# Reading a nanobody interface, one mutation at a time

The surface this binder covers is mostly greasy. It combines a leucine-rich strand carrying one lysine, a helix with small alanines and glycines, and loops lined with proline, glycine and hydrophobic side chains. It belongs to an FkbM family methyltransferase from Pseudomonadota, and the chain shown may be only one domain. The binder is a nanobody.

Nothing here was measured in a binding experiment: every structure and every effect is a computed prediction.

Target sequence: MLDPGELVAPALLKIDVQGHEYEALEGAAGVLAGFEQVVVEVSFVELYEGQKLAGDVTALLHDAGFALAGVFNLRRARSGACLQADFLFERGGGGD

Starting design: QVQLQESGGGLVQAGGSLRLSCAASGRTDGLYMSGWFRQAPGKEREFVTAINWRGGPPNYADSVKGRFTISRDNAKNTAYLQMNSLKPEDTAVYYCAGTVRDPSNPLEYNLYWGQGTQVTVSS

Predicted starting complex, target first:
Amino acid sequence: MLDPGELVAPALLKIDVQGHEYEALEGAAGVLAGFEQVVVEVSFVELYEGQKLAGDVTALLHDAGFALAGVFNLRRARSGACLQADFLFERGGGGD
Amino acid sequence: QVQLQESGGGLVQAGGSLRLSCAASGRTDGLYMSGWFRQAPGKEREFVTAINWRGGPPNYADSVKGRFTISRDNAKNTAYLQMNSLKPEDTAVYYCAGTVRDPSNPLEYNLYWGQGTQVTVSS
Repeated sequence: MLDPGELVAPALLKIDVQGHEYEALEGAAGVLAGFEQVVVEVSFVELYEGQKLAGDVTALLHDAGFALAGVFNLRRARSGACLQADFLFERGGGGD
Repeated sequence: QVQLQESGGGLVQAGGSLRLSCAASGRTDGLYMSGWFRQAPGKEREFVTAINWRGGPPNYADSVKGRFTISRDNAKNTAYLQMNSLKPEDTAVYYCAGTVRDPSNPLEYNLYWGQGTQVTVSS
């Protein structure tokens, strides 16, 4: 059996599915148990019809035991409005 | 890159059994978490079961516990879903999914989905 320290390097799941991030994660809920971190591109406005947005993705991952731990690569419209970003989620934030 | 191919779907009478396969090809040496998911018309995709290729017990949705069993054949890079005591409410498109380690960043994993296989359980 491997030393727990050797197994602790955090597995990071990276989601980039072009506007279907919520559906990919919802479908992947059971496999999320193997990951300490998830990085997902989220949108703040609908860029695709029916697209779930950053709040929806955050709620889904929170229910799976993750908390938002970082925001990167913010992309803005010419108006200055936020369009997309990459959210980093980490396990262990679910309720304490 | 990795491709996942499901097989074994079909029409079966209630109370019957089917066995689904998910064969992984391409760069499969980094397989980690794999699972089966299903989607009935008009419903959201739901988790059925998952297994860790590194070991440990499988995880099952409550709706399938005791009826469905996931297993794997590491030599063939294939996961199996044995479905027994099938009910009409098990009718759905079944998808396999797998996470595979990125060769350029060994702490990162990417998620891959199969195309799906139809399972229809008649009463």

Numbering is sequential along each chain. All mutations are in the binder. The starting design is the first reference, although the model cannot place it reliably on the target. A design predicted to do better becomes the new reference; otherwise the reference stays.

## CDR3 and the leucine strand

Does the Y109→F design, changed in CDR3, gain or lose affinity for the target compared with the reference? It is predicted to lose affinity. The mutation removes a hydroxyl and keeps the ring. Neither version has a dependable pose, so no contacts explain the drop.

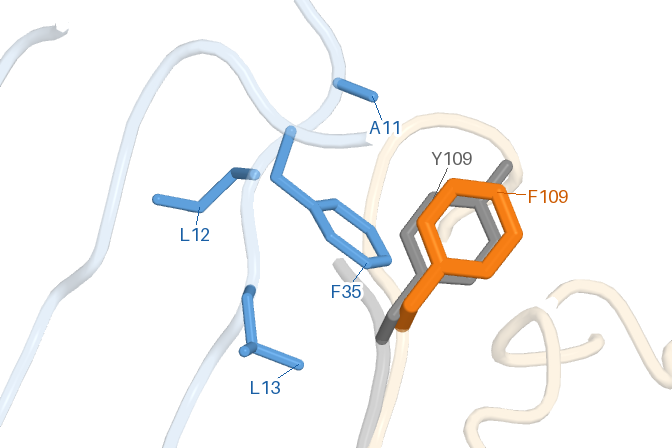
Close-up of Y109→F, with the old side chain gray, the new one orange, and target residues A11, L12, L13 and F35 blue. The close-ups each come from a single predicted structure, whose polar contacts are dashed; the text counts only contacts that most of the models share.

Where does Y32→L + S34→A + Y109→R + L111→W stand relative to the reference, with two mutations in CDR1 and two in CDR3? Behind it, by prediction. Again neither pose can be trusted, so the loss cannot be traced to contacts or assigned to any one of the four.

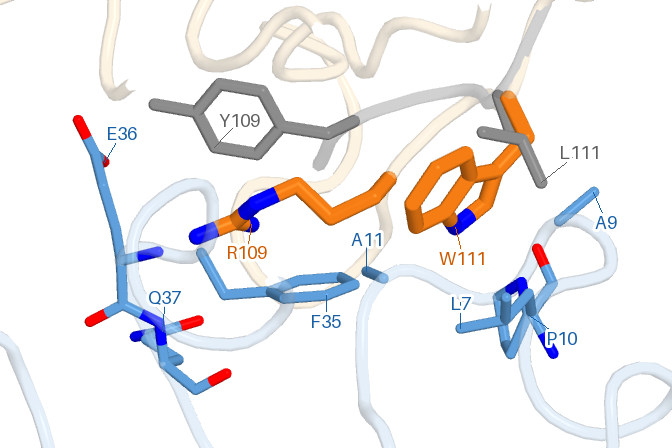
Close-up of Y109→R and L111→W, the old binder laid onto the new pose, with target residues L7, A9, P10, A11, F35, E36 and Q37.

Would L107→R, in CDR3, be considered an affinity-maturing change? Yes, it is predicted to mature affinity, and R107 is carried forward. The model now finds a confident pose. The arginine side chain rests on the target's A9 and hydrogen-bonds to Q37 and to the backbone of P10, while the binder's own backbone at 107 pairs with L12. A likely reason is that arginine offers polar, charged groups that leucine lacks.

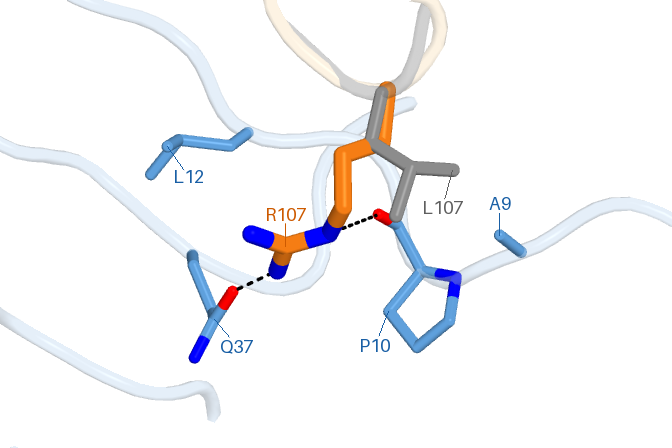
Close-up of L107→R, with target residues A9, P10, L12 and Q37.

Does S34→R + E108→D + Y109→L + L111→R improve binding, or is it a liability? It is predicted to be a serious liability. In the reference, CDR1's S34 only grazes the target's V31, but the CDR3 residues do more: E108 sits on L12, L111 on I15, and Y109 on A11 and F35, with backbone hydrogen bonds to L12 and K14. The variant has no reliable pose. Charge at 111, next to greasy I15, may contribute, but the four mutations are not separated.

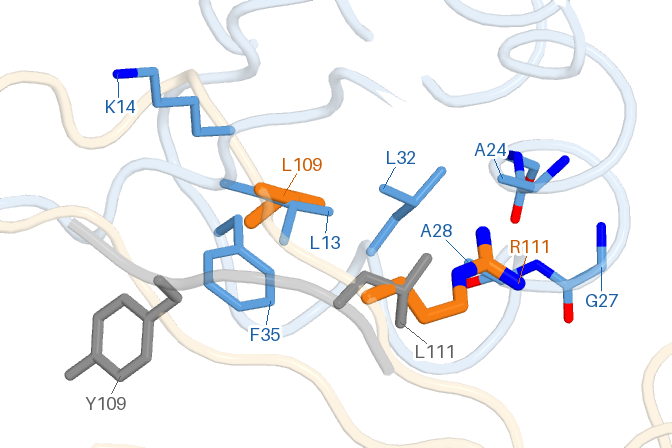
Close-up of Y109→L and L111→R, the variant laid onto the earlier design's pose, with target residues L13, K14, A24, L25, G27, A28, L32 and F35.

## CDR1 and CDR2 around F35

Does L31→V, in CDR1, gain or lose affinity compared with the reference? It is predicted to lose a great deal. Yet the binder's L31 makes no lasting contact with the target, and the variant's placement is uncertain. The contacts do not explain the size of this loss.

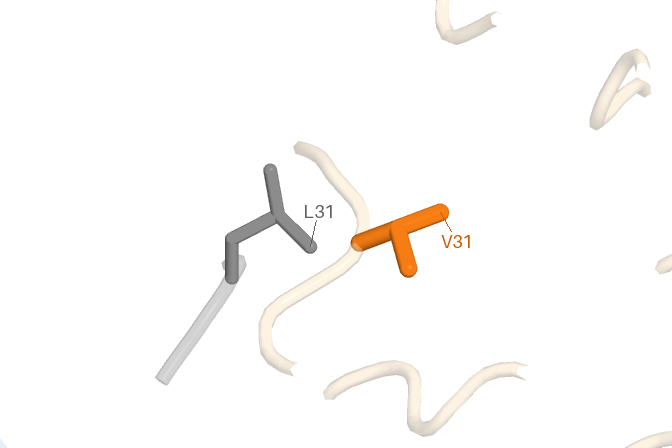
Close-up of L31→V; no target residue is close enough to be drawn.

Where does Y109→F stand relative to the reference, now that R107 is in place? Level with it, by prediction. F109 keeps the binder's backbone hydrogen bonds to L12 and K14 and its packing on the target's A11 and F35, and adds L7. The preserved ring probably matters more here than the lost hydroxyl.

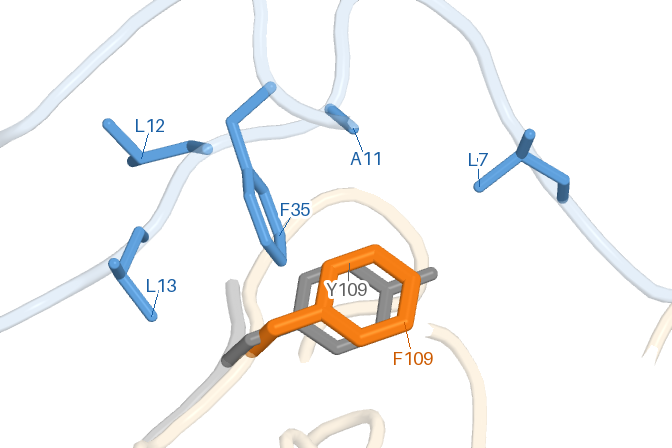
Close-up of Y109→F, with target residues L7, A11, L12, L13 and F35.

Would W53→Y, in CDR2, count as affinity-maturing? No, it is predicted to erode affinity. W53 has no steady contact in the reference, whereas Y53 packs against the target's L7, V31 and F35. But the pose shifts, and the binder's Y32 loses its packing on G34 and F35 and its hydrogen bond to the backbone of G34. New contacts at 53 may simply not repay those losses.

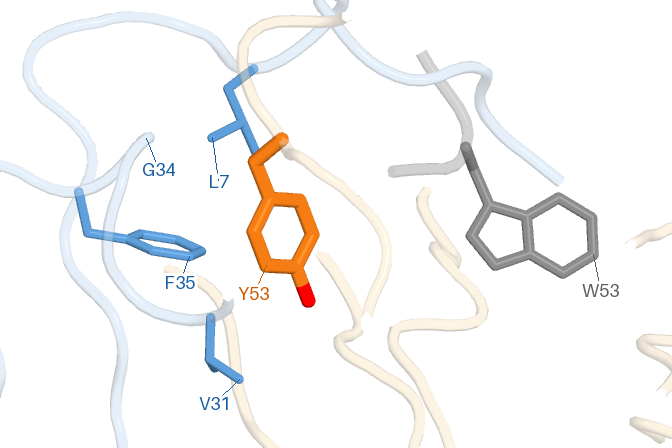
Close-up of W53→Y, the old binder laid onto the new pose, with target residues L7, V31, G34 and F35.

Does Y32→M, in CDR1, improve binding, or is it a liability? It is a large liability, by prediction. The reference's Y32 lies against the target's G34 and F35 and hydrogen-bonds to the backbone of G34. Methionine has neither ring nor hydroxyl to replace those contacts, a plausible reason that the confident pose disappears.

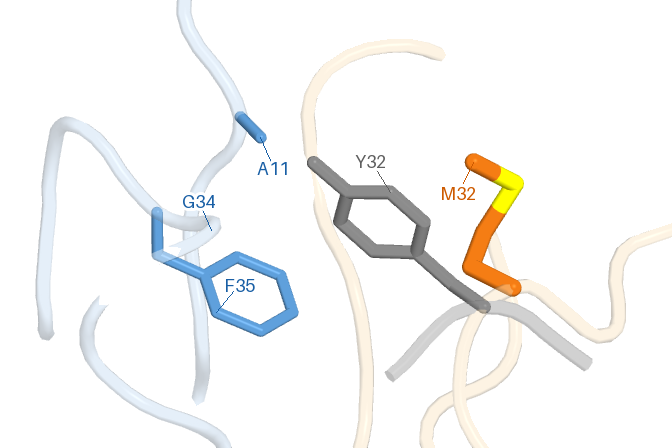
Close-up of Y32→M, with target residues A11, G34 and F35.

## CDR3 beside P10 and Q37

Does R107→I gain or lose affinity compared with the reference? It is predicted to lose affinity. R107 had packed on the target's A9 and hydrogen-bonded to Q37 and the backbone of P10. Isoleucine's side chain cannot form hydrogen bonds, which probably costs the design its anchor; no dependable pose remains.

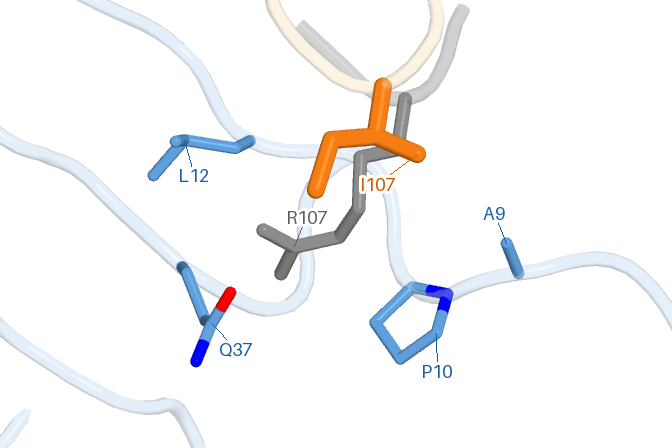
Close-up of R107→I, with target residues A9, P10, L12 and Q37.

Where does M33→R + R54→N + R107→P + N110→Y stand relative to the reference, with changes in all three CDRs? Far behind, by prediction. The binder's M33 had packed on the target's V31, G34 and F35, and R107 had held A9, P10, L12 and Q37. R54 and N110 made only marginal contacts. The pose is lost. Replacing R107 removes a charged, hydrogen-bonding side chain, a likely part of the problem, though the shares are unknown.

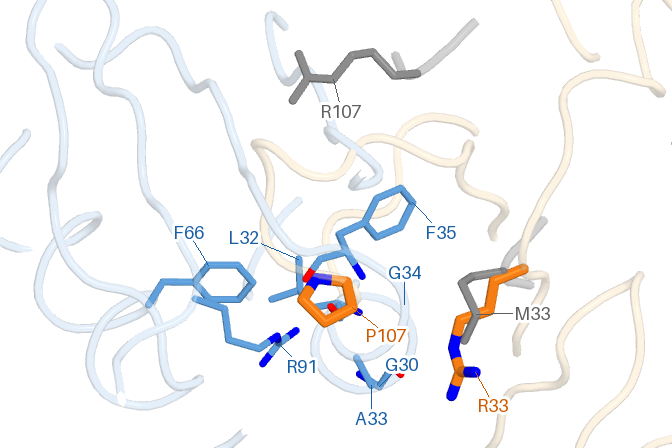
Close-up of R107→P and M33→R, the variant laid onto the earlier design's pose, with target residues G30, L32, A33, G34, F35, F66 and R91.

Would Y109→R be considered an affinity-maturing change? No, it is predicted to erode affinity severely. The reference's Y109 packs on the target's A11 and F35. Arginine puts a positive charge where a ring met greasy neighbors, a probable reason that the model no longer finds a confident pose.

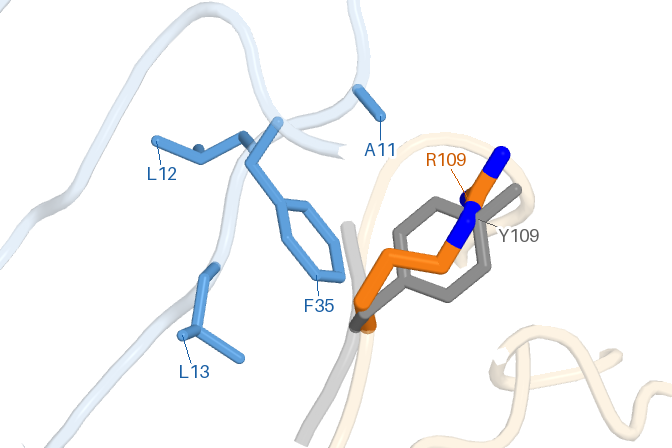
Close-up of Y109→R, the variant laid onto the earlier design's pose, with target residues A11, L12, L13 and F35.

Does T99→V + R107→I + E108→L + N110→D, all in CDR3, improve binding, or is it a liability? It is predicted to be a marked liability, with no trustworthy pose. In the reference, T99 touches the target's F35, E108 touches L12, and N110 skims L13 and K14. R107→I was already unfavorable alone, so it may weigh here too; the other three cannot be judged separately.

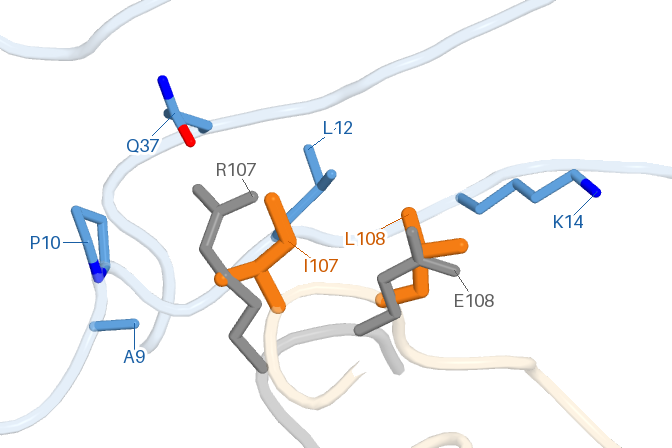
Close-up of R107→I and E108→L, with target residues A9, P10, L12, K14 and Q37.

## CDR2 and CDR3 together

Does W53→Y + E108→M + Y109→F + L111→F gain or lose affinity compared with the reference? It is predicted to gain affinity, and all four mutations are carried forward. The pose shifts. Y53 now packs on the target's P4 and G5, M108 on L12 and K14, and F109 on L7 and F35. F111 leaves I15 for A24 and V31, and its backbone bonds to K14. The larger ring at 111 may help cover that greasy patch, but credit belongs to the set: alone, in the earlier reference, W53→Y lost affinity and Y109→F was neutral.

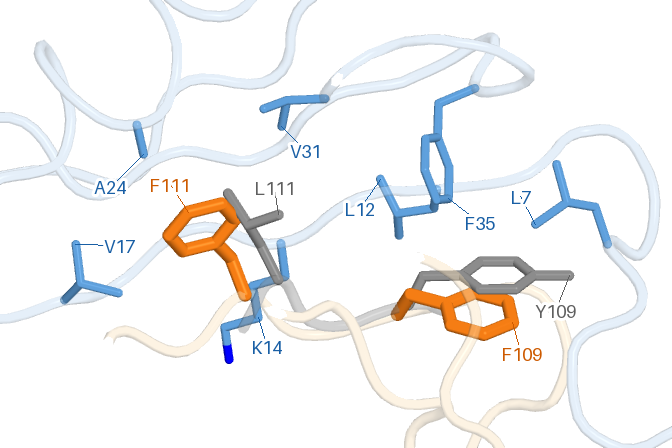
Close-up of Y109→F and L111→F, with target residues L7, L12, K14, V17, A24, V31 and F35.

Where does Y32→F + Y53→W + N110→T + F111→L stand relative to the reference? Far behind, by prediction. The reference's Y32 packs on the target's G5, L7 and F35, Y53 on P4 and G5, and F111 on A24 and V31, while N110 just brushes K14. The variant has no reliable pose. Shrinking the ring at 111 to leucine could hurt, but the design does not isolate it.

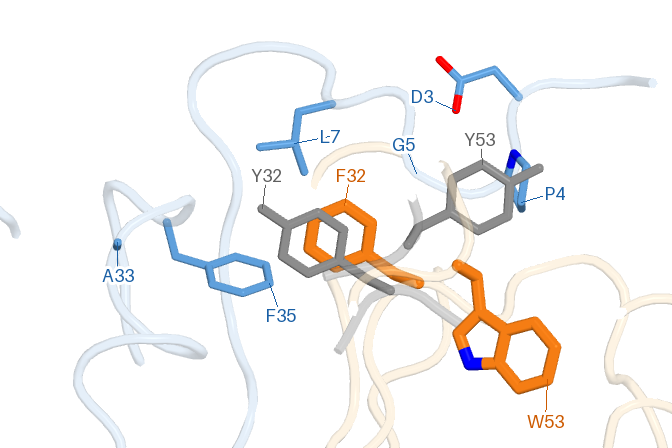
Close-up of Y32→F and Y53→W, with target residues D3, P4, G5, L7, A33 and F35.

Would D29→E + R107→L + F109→M, one mutation in CDR1 and two in CDR3, be considered affinity-maturing? No, it is predicted to erode affinity heavily. D29 hardly meets the target's P4. R107, however, packs on V8 and P10 and hydrogen-bonds to P10's backbone, and F109 packs on L7 and F35. Leucine cannot supply arginine's side-chain hydrogen bonds, and methionine has no ring; either could contribute to the lost pose.

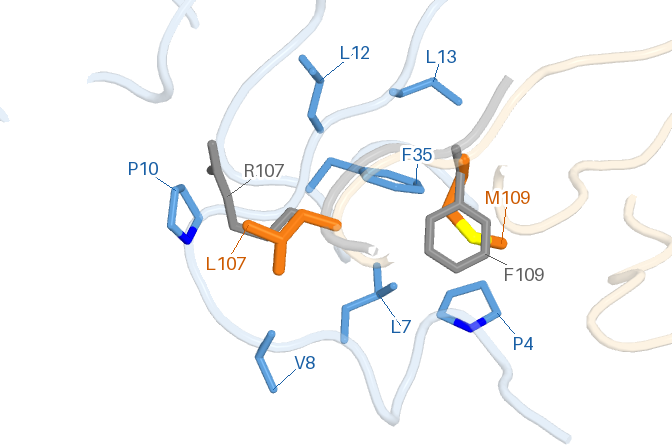
Close-up of F109→M and R107→L, with target residues P4, L7, V8, P10, L12, L13 and F35.

## The loop from D3 to E6

Does L31→V, in CDR1, improve binding, or is it a liability against this newer reference? It is predicted to improve binding, and V31 is carried forward. The binder's V31 makes only fleeting contact with the target's P4 and G5. Nearby, Y53 gains E6 but loses P4, and Y32 loses G5. These small trades do not clearly explain the gain, or why the same mutation did so badly in the earlier reference.

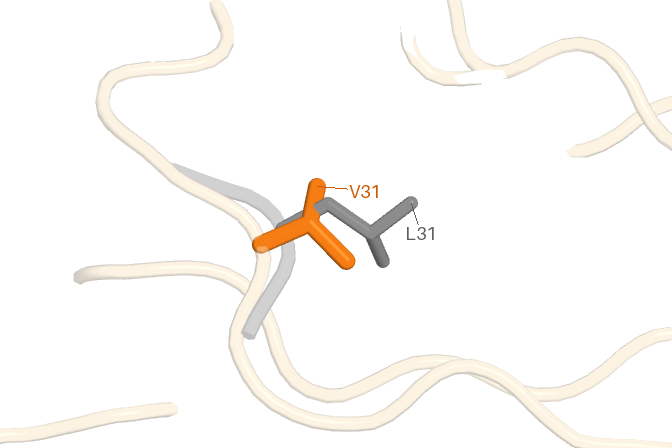
Close-up of L31→V; no target residue is close enough to be drawn.

Does Y32→N + Y53→V + T99→E + P106→M, spread over the three CDRs, gain or lose affinity compared with the reference? It is predicted to lose a great deal. The pose shifts. Y32's packing on the target's L7 and F35 gives way to N32 touching L2. Y53 had hydrogen-bonded to D3; V53 instead packs on V31, with a backbone bond to G30. The binder's R54 also loses its salt bridge to D3. E99 still packs on L13, now also on V31, where its negative charge is probably unwelcome. P106's faint contacts vanish. No single mutation can be blamed.

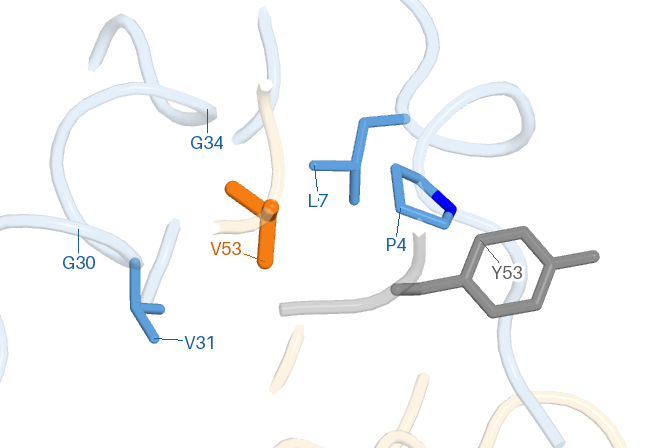
Close-up of Y53→V, the old binder laid onto the new pose, with target residues P4, L7, G30, V31 and G34.

Where does R54→N + P58→L + T99→V, two mutations in CDR2 and one in CDR3, stand relative to the reference? Ahead of it, by prediction, and all three are carried forward. This happens although R54's salt bridge to the target's D3 is gone, leaving N54 with slight contact at D3 and G5. Y53 also gives up D3 and E6 but regains P4. L58 newly packs on G30, V99 stays on L13, and Y32 adds G5 and V31. Greasier side chains at 58 and 99 may suit this surface, but the three are not separated.

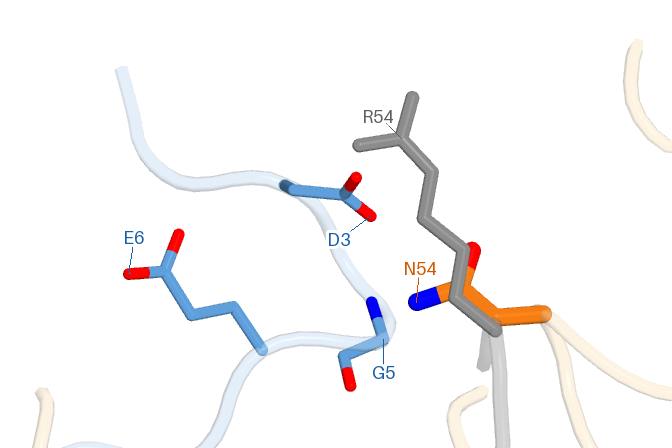
Close-up of R54→N, with target residues D3, G5 and E6.

## The strand and its P10 edge

Would R107→P + M108→F + F109→Y, all in CDR3, be considered an affinity-maturing change? No, it is predicted to erode affinity strongly. Y109 actually gains contacts with the target's A11 and L13 and a hydrogen bond to V8's backbone. But P107 keeps only the backbone bond to L12, losing V8, P10 and Q37, and F108 loses K14. Losing arginine's charged, polar side chain is the likeliest cost, though the mutations came together.

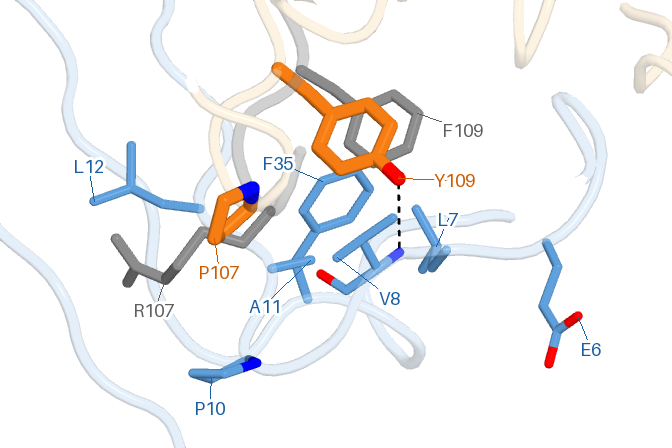
Close-up of F109→Y and R107→P, with target residues E6, L7, V8, P10, A11, L12 and F35.

The overall best is therefore the reference carrying L31→V, W53→Y, R54→N, P58→L, T99→V, L107→R, E108→M, Y109→F and L111→F. It is predicted to bind far better than the starting design, with a confident pose.

Final design: QVQLQESGGGLVQAGGSLRLSCAASGRTDGVYMSGWFRQAPGKEREFVTAINYNGGPLNYADSVKGRFTISRDNAKNTAYLQMNSLKPEDTAVYYCAGVVRDPSNPRMFNFYWGQGTQVTVSS

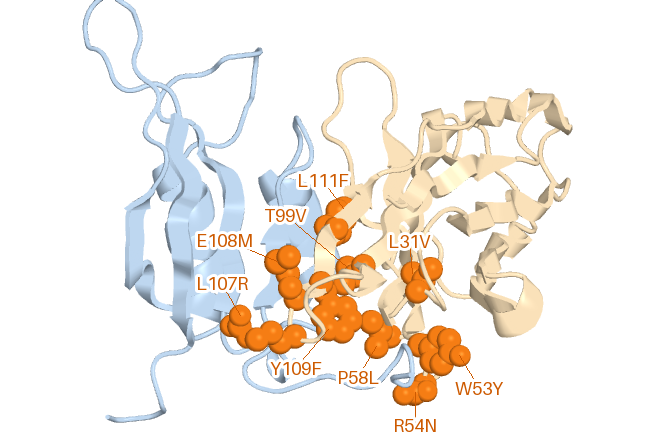
The whole final complex, target pale blue and binder pale orange, with side chains that differ from the start as orange spheres.

## What this target wants from a binder

The predictions favor a CDR3 that runs its backbone along the target's L12 and K14, with the right side chains at a few positions.

Position 107 has the clearest case. Arginine helps when introduced alone, and isoleucine hurts when it replaces it. Proline and leucine also appear only in losing designs, though in company. The target's P10 backbone and Q37 call for a side chain that can hydrogen-bond.

Position 109 favors an aromatic ring against L7 and F35. Tyrosine and phenylalanine are level once R107 is present, while arginine alone is very costly. Leucine and methionine fail only in combinations.

Position 32 favors tyrosine; methionine alone is a large loss. Phenylalanine, leucine and asparagine were never tested there alone.

More tentatively, the predictions favor phenylalanine at 111 near A24, methionine at 108 over L12 and K14, tyrosine at 53 by P4 and G5, leucine at 58 on G30, and valine at 99 on L13. Each of these entered as part of a group, and valine at 99 also appears in a losing one. Valine at 31 depends on its surroundings, having both failed and helped.

What to avoid, then, is trading away R107 or putting charge at 109. Charge at 99 or 111 also looks risky, on weaker evidence. And a mutation judged in one reference deserves another look in the next.